# Engineering an antibody Fv against a DUF3791 protein

The starting design is an antibody Fv set against a largely helical surface of a DUF3791 domain-containing protein from Bacteroidales.

Target: MNFEQLCFTTFCVGSLADALKMSAGKVYGMLRSSGILTEYLLPGYEVLHTFSKEYIVDDLISYMKEKGVLE

Starting design: VH: QVQLVQSGAEVKKPGASVKVSCKASGYNLALRPINWVRQATGQGLEWMGWIRPLTGSTGYAQKFQGRVTMTRNTSISTAYMELSSLRSEDTAVYYCARLNYTLLHSHFDYWGQGTTVTVSS VL: QSVLTQPPSVSAAPGQKVTISCSGSSSNSDGDGVSWYQQLPGTAPKLLIYDNNKRPSGIPDRFSGSKSGTSATLGITGLQTGDEADYYCGTRDSKSPHGRVFGGGTKLTVL

All structures are predicted, and every outcome comes from scoring their interfaces, not from measurement. Numbering runs sequentially along each chain.

Heavy-chain CDR-H1 meets target Phe51 and Tyr55, CDR-H2 reaches from target Tyr40 to Glu66, and CDR-H3 lies along the helix bearing target Asp58 and Asp59. The light chain sits around target Lys65. Each mutant is built on the template, the best design so far.

1. Valine goes in place of light-chain Pro97, a CDR-L3 residue without lasting target contact. The mutant is far inferior by the score. It cannot be placed reliably on the target, perhaps because proline's rigid ring shapes the loop.

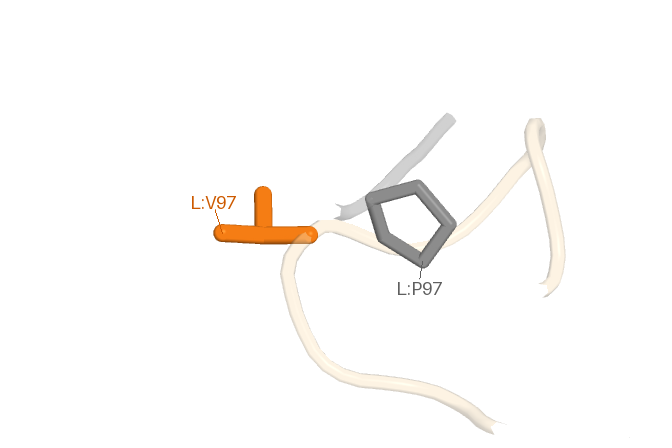
Valine (orange) in place of light-chain Pro97 (gray), with no target residue (blue in other close-ups) near enough to draw. Here and below, any dashes link polar atoms that lie close in one sampled model; the text follows the consensus of the predictions, so the two can differ.

2. Lysines go in place of heavy-chain Arg52 and Ser57 in CDR-H2. The arginine forms salt bridges with target Asp59 and Glu66 and rests on Tyr63; the serine grazes target Glu39 and Tyr63. The pair is expected to hurt badly. No dependable pose emerges. Lysine keeps the charge but may not span two carboxylates as arginine can.

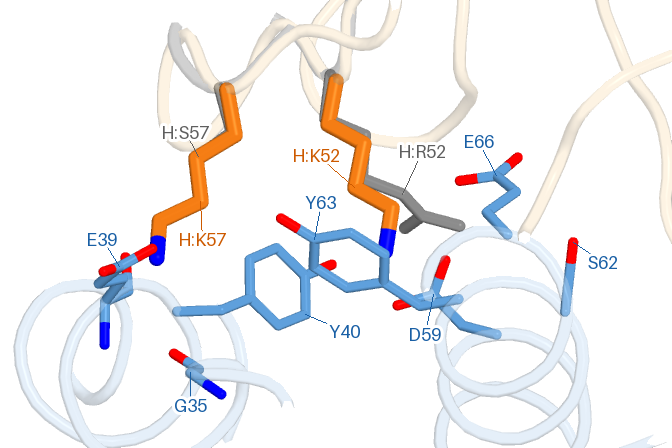
Lysines in place of heavy-chain Arg52 and Ser57, overlaid on the template's pose near target Glu39, Asp59, Tyr63 and Glu66.

3. This mutant has tyrosine in place of heavy-chain Leu104 (CDR-H3) and asparagine in place of light-chain Asp32 (CDR-L1). The leucine touches target Ile61, and its backbone hydrogen-bonds to target Lys65, the aspartate's salt-bridge partner. A much weaker binder is expected. Its placement is uncertain; added bulk or lost charge could be responsible.

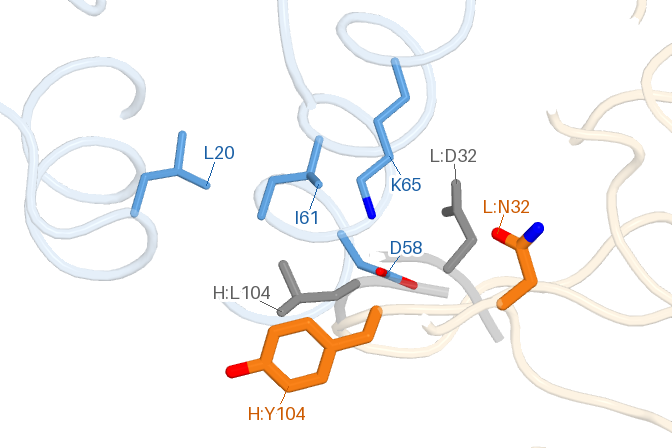
Tyrosine in place of heavy-chain Leu104 and asparagine in place of light-chain Asp32, near target Ile61 and Lys65.

4. Alanines go in place of heavy-chain Tyr101 (CDR-H3) and light-chain Ser94 (CDR-L3). The tyrosine lies across target Asp58, Asp59 and Ser62, hydrogen-bonding to Asp59; the serine brushes target Glu71. By the score, the result is far inferior. The pose is unresolved, plausibly because a methyl group replaces neither ring nor hydroxyl.

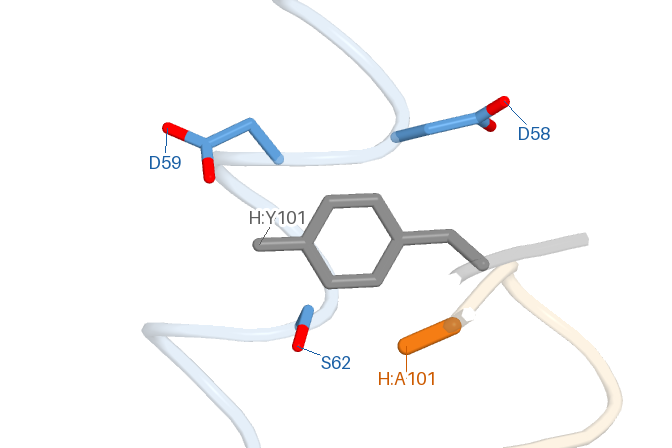
Alanine in place of heavy-chain Tyr101, beside target Asp58, Asp59 and Ser62.

5. The same contacts are at stake with threonine in place of heavy-chain Tyr101 and tyrosine in place of light-chain Ser94. These mutations are expected to hurt. Again no reliable pose appears; threonine has a hydroxyl but probably lacks the reach.

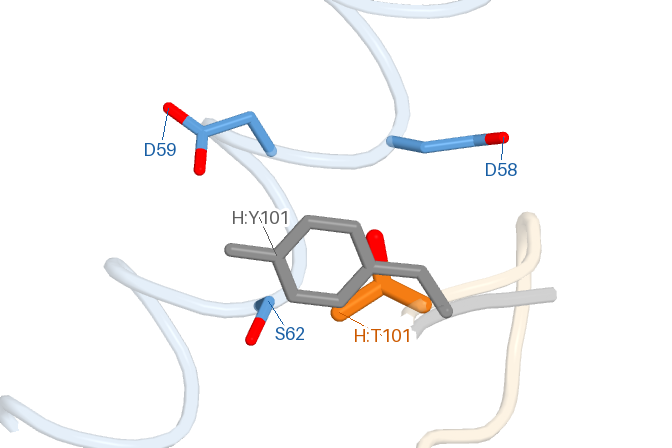
Threonine in place of heavy-chain Tyr101, beside target Asp58, Asp59 and Ser62.

6. In CDR-H3, asparagine goes in place of heavy-chain Leu99, which skims target Ser62 and Glu66, and glutamate in place of heavy-chain Leu104, which meets target Ile61 and Lys65. The mutant is inferior by the score. The asparagine makes no lasting contact, while the glutamate forms a salt bridge with target Lys65 but presses against Asp58. The pose moves, and heavy-chain Tyr101 loses its hydrogen bond to target Asp59. Adjacent negative charges may offset the new bridge.

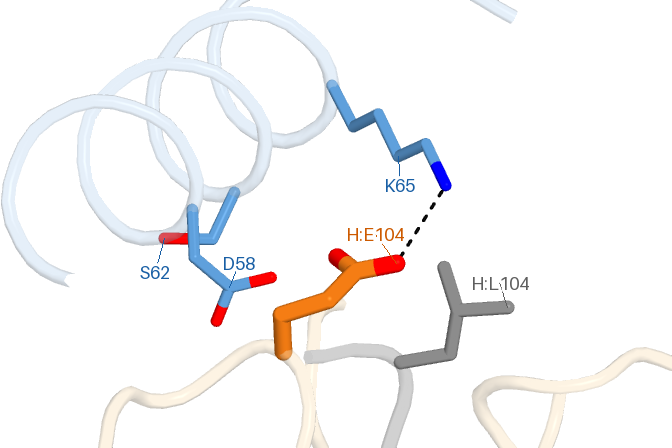
Glutamate in place of heavy-chain Leu104 near target Asp58, Ser62 and Lys65, with the template overlaid on the new pose.

7. Valine goes in place of heavy-chain Leu103, which lightly touches target Val57, Asp58 and Ile61, and asparagine in place of heavy-chain Leu104, which rests on that isoleucine. This is expected to be a much weaker binder. No trustworthy pose results, possibly because smaller or more polar side chains cover target Ile61 poorly.

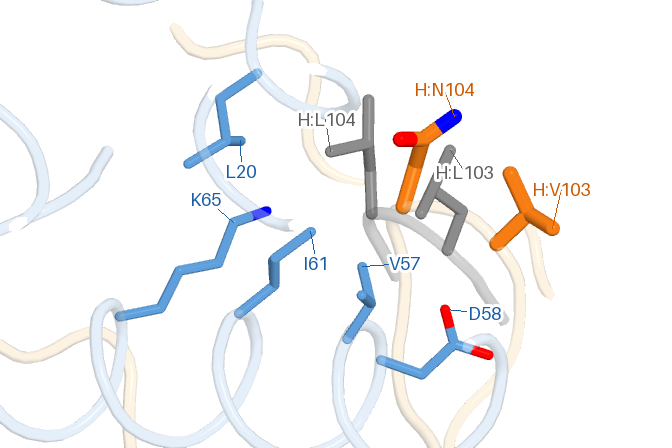
Valine and asparagine in place of heavy-chain Leu103 and Leu104, overlaid on the template's pose near target Val57, Asp58 and Ile61.

8. Leucine in place of heavy-chain Arg52 accompanies arginine in place of heavy-chain Tyr101. Both original residues bond to target Asp59. The combination is expected to hurt greatly. It has no well-defined pose, suggesting that a positive charge elsewhere cannot replace their particular geometry.

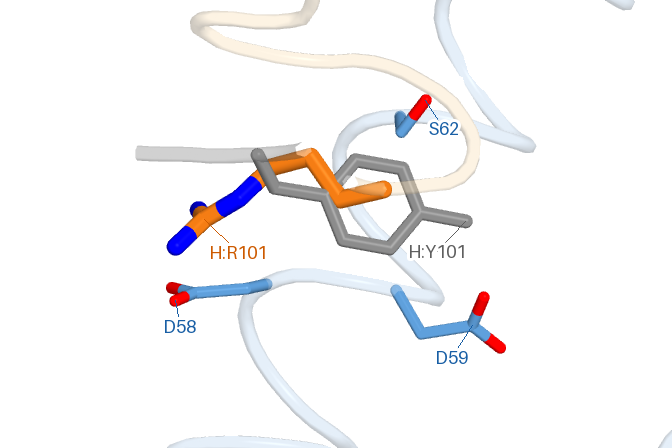
Arginine in place of heavy-chain Tyr101, overlaid on the template's pose beside target Asp58, Asp59 and Ser62.

9. Valine goes in place of heavy-chain Thr55, which leans on target Tyr40 from CDR-H2. The mutant is superior by the score and becomes the template. Valine keeps that contact, and exchanging a hydroxyl for a methyl probably suits the aromatic ring. Elsewhere, light-chain Pro97 meets target Gly68, and light-chain Arg92 loses its hydrogen bond to the target Glu71 backbone.

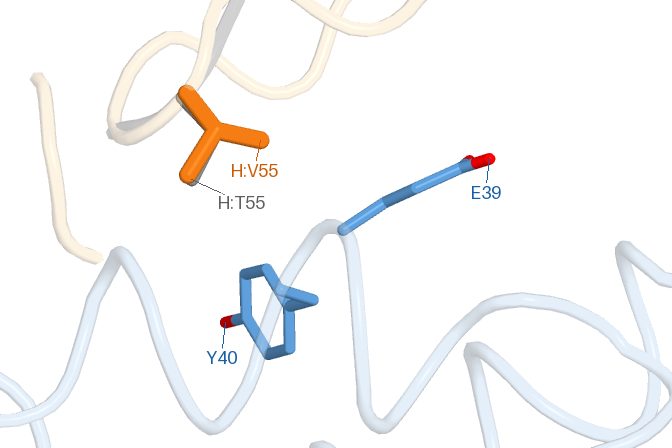
Valine in place of heavy-chain Thr55, beside target Glu39 and Tyr40.

10. CDR-H1 receives glycine in place of heavy-chain Leu31 and leucine in place of heavy-chain Pro33. The original leucine touches target Phe51 and hydrogen-bonds through its backbone to target Tyr55; the proline grazes target Glu66. The pair is expected to help and is carried forward. Both new residues make only faint contact, but the pose shifts: heavy-chain Asn28, Arg32 and Arg52 settle against target Val47, Phe51 and Tyr40, respectively, while some CDR-H2 contacts with target Val47 and Tyr63 disappear. A more flexible loop may permit this reseating.

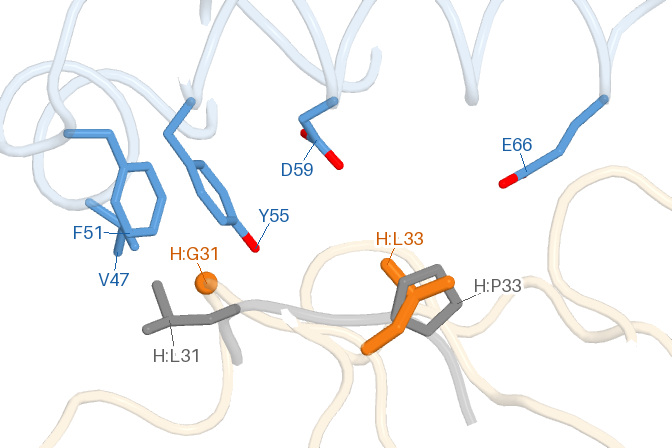
Glycine and leucine in place of heavy-chain Leu31 and Pro33, near target Val47, Phe51, Tyr55 and Asp59.

11. Serine goes in place of heavy-chain Gly31, which brushes target Val47, Phe51 and Tyr55, and valine in place of heavy-chain Leu103, whose backbone now hydrogen-bonds to target Asp58. The mutant is far inferior by the score. Serine makes only glancing contact, valine none that lasts, and heavy-chain Asn28 and Arg32 no longer rest on target Val47 and Phe51. Either mutation might disturb its loop's conformation.

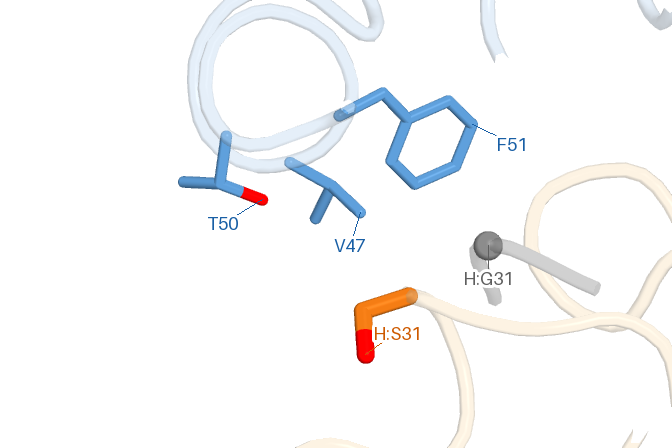
Serine in place of heavy-chain Gly31, near target Val47, Thr50 and Phe51.

12. Threonine goes in place of heavy-chain Asn28, which contacts target Val47, and phenylalanine in place of heavy-chain Leu54, which lies against target Tyr40, Gly44 and Leu48. Expected to be a stronger binder, this mutant becomes the template. Threonine keeps the Val47 contact, while phenylalanine covers target Tyr40, Pro43 and Gly44. A flat ring may fit where glycine leaves the helix surface open, although neither mutation is tested alone.

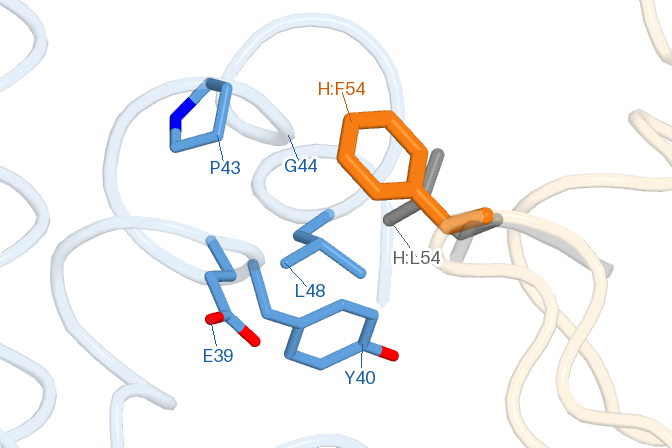
Phenylalanine in place of heavy-chain Leu54, beside target Tyr40, Pro43, Gly44 and Leu48.

13. Leucine goes in place of heavy-chain Asn100, which only skims target Tyr55. The mutation is expected to hurt severely. Leucine finds no stable partner, heavy-chain Tyr101 loses its hydrogen bond to target Asp59, and CDR-H1 loses packing against target Val47 and Phe51. The asparagine may therefore support CDR-H3's shape.

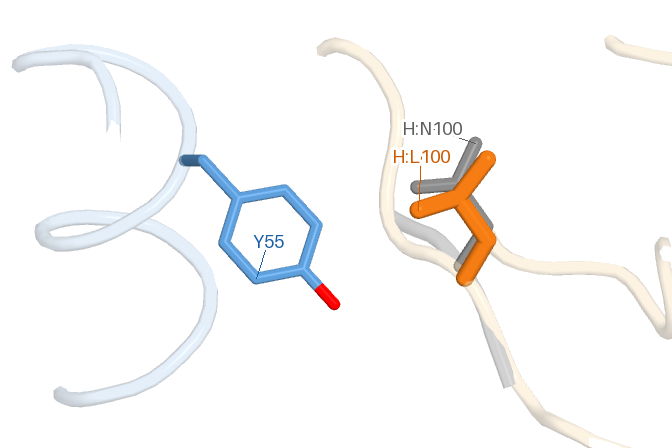
Leucine in place of heavy-chain Asn100, near target Tyr55.

14. This mutant has leucine in place of heavy-chain Val55, which sits against target Glu39 and Tyr40, and arginine in place of heavy-chain Thr102, which grazes target Asp58. It is far inferior by the score. Without a reliable pose, contacts cannot explain why, though either larger side chain might crowd the interface.

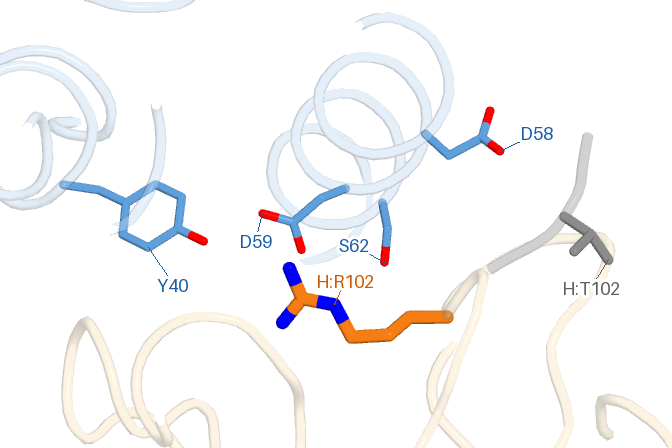
Arginine in place of heavy-chain Thr102, overlaid on the template's pose near target Asp58, Asp59 and Ser62.

15. Alanine goes in place of heavy-chain Gly31 and phenylalanine in place of heavy-chain Arg52. The glycine brushes the target around Phe51; the arginine bridges target Asp59 and Glu66, hydrogen-bonds to Tyr40 and touches Tyr63. A much weaker binder is expected. No clear pose emerges, perhaps because phenylalanine cannot make those polar bonds or alanine restricts the loop.

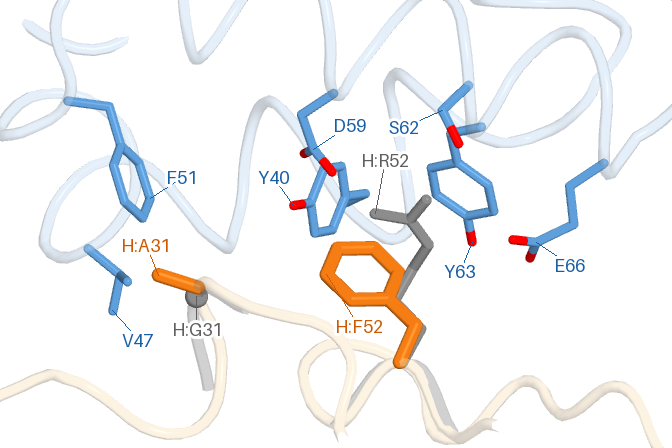
Alanine and phenylalanine in place of heavy-chain Gly31 and Arg52, overlaid on the template's pose near target Tyr40, Phe51, Asp59 and Glu66.

The best design is mutant 12, carrying heavy-chain Thr28, Gly31, Leu33, Phe54 and Val55. It is far superior to the start by the score, and its interface is confidently predicted.

Final design: VH: QVQLVQSGAEVKKPGASVKVSCKASGYTLAGRLINWVRQATGQGLEWMGWIRPFVGSTGYAQKFQGRVTMTRNTSISTAYMELSSLRSEDTAVYYCARLNYTLLHSHFDYWGQGTTVTVSS VL: QSVLTQPPSVSAAPGQKVTISCSGSSSNSDGDGVSWYQQLPGTAPKLLIYDNNKRPSGIPDRFSGSKSGTSATLGITGLQTGDEADYYCGTRDSKSPHGRVFGGGTKLTVL

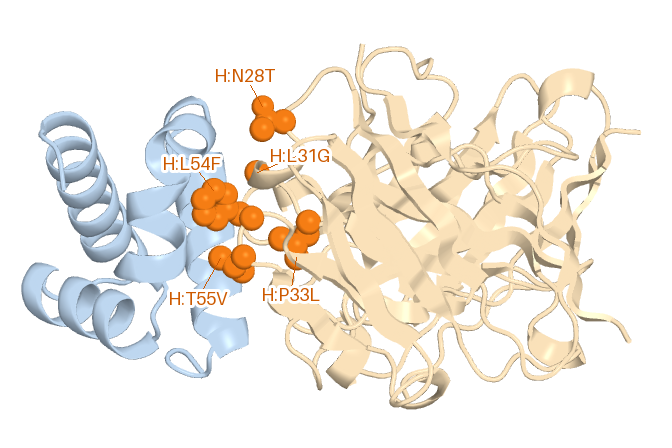
The final complex, with the target pale blue, the binder pale orange and the mutated side chains as orange spheres.

The predictions favor a polar core on the target's acidic helix: heavy-chain Arg52 bridging target Asp59 and Glu66, heavy-chain Tyr101 hydrogen-bonding to target Asp59 and Ser62, and light-chain His98 engaging target Ser62 and Glu66. Heavy-chain Leu103 and Leu104 add backbone bonds to target Asp58, with the latter also covering Ile61.

Beside this core, they favor fitted nonpolar side chains, heavy-chain Phe54 and Val55, around target Tyr40. In CDR-H1 they favor heavy-chain Gly31 with Leu33, in a pose where Thr28 reaches target Val47 and heavy-chain Arg32 lies on target Phe51 and Tyr55.

They disfavor replacing light-chain Pro97 with valine or heavy-chain Asn100 with leucine, although both originals had little contact when mutated. Every mutant altering heavy-chain Arg52, Tyr101, Leu103 or Leu104 is also inferior by the score, so these are best retained, though each was changed only alongside another residue.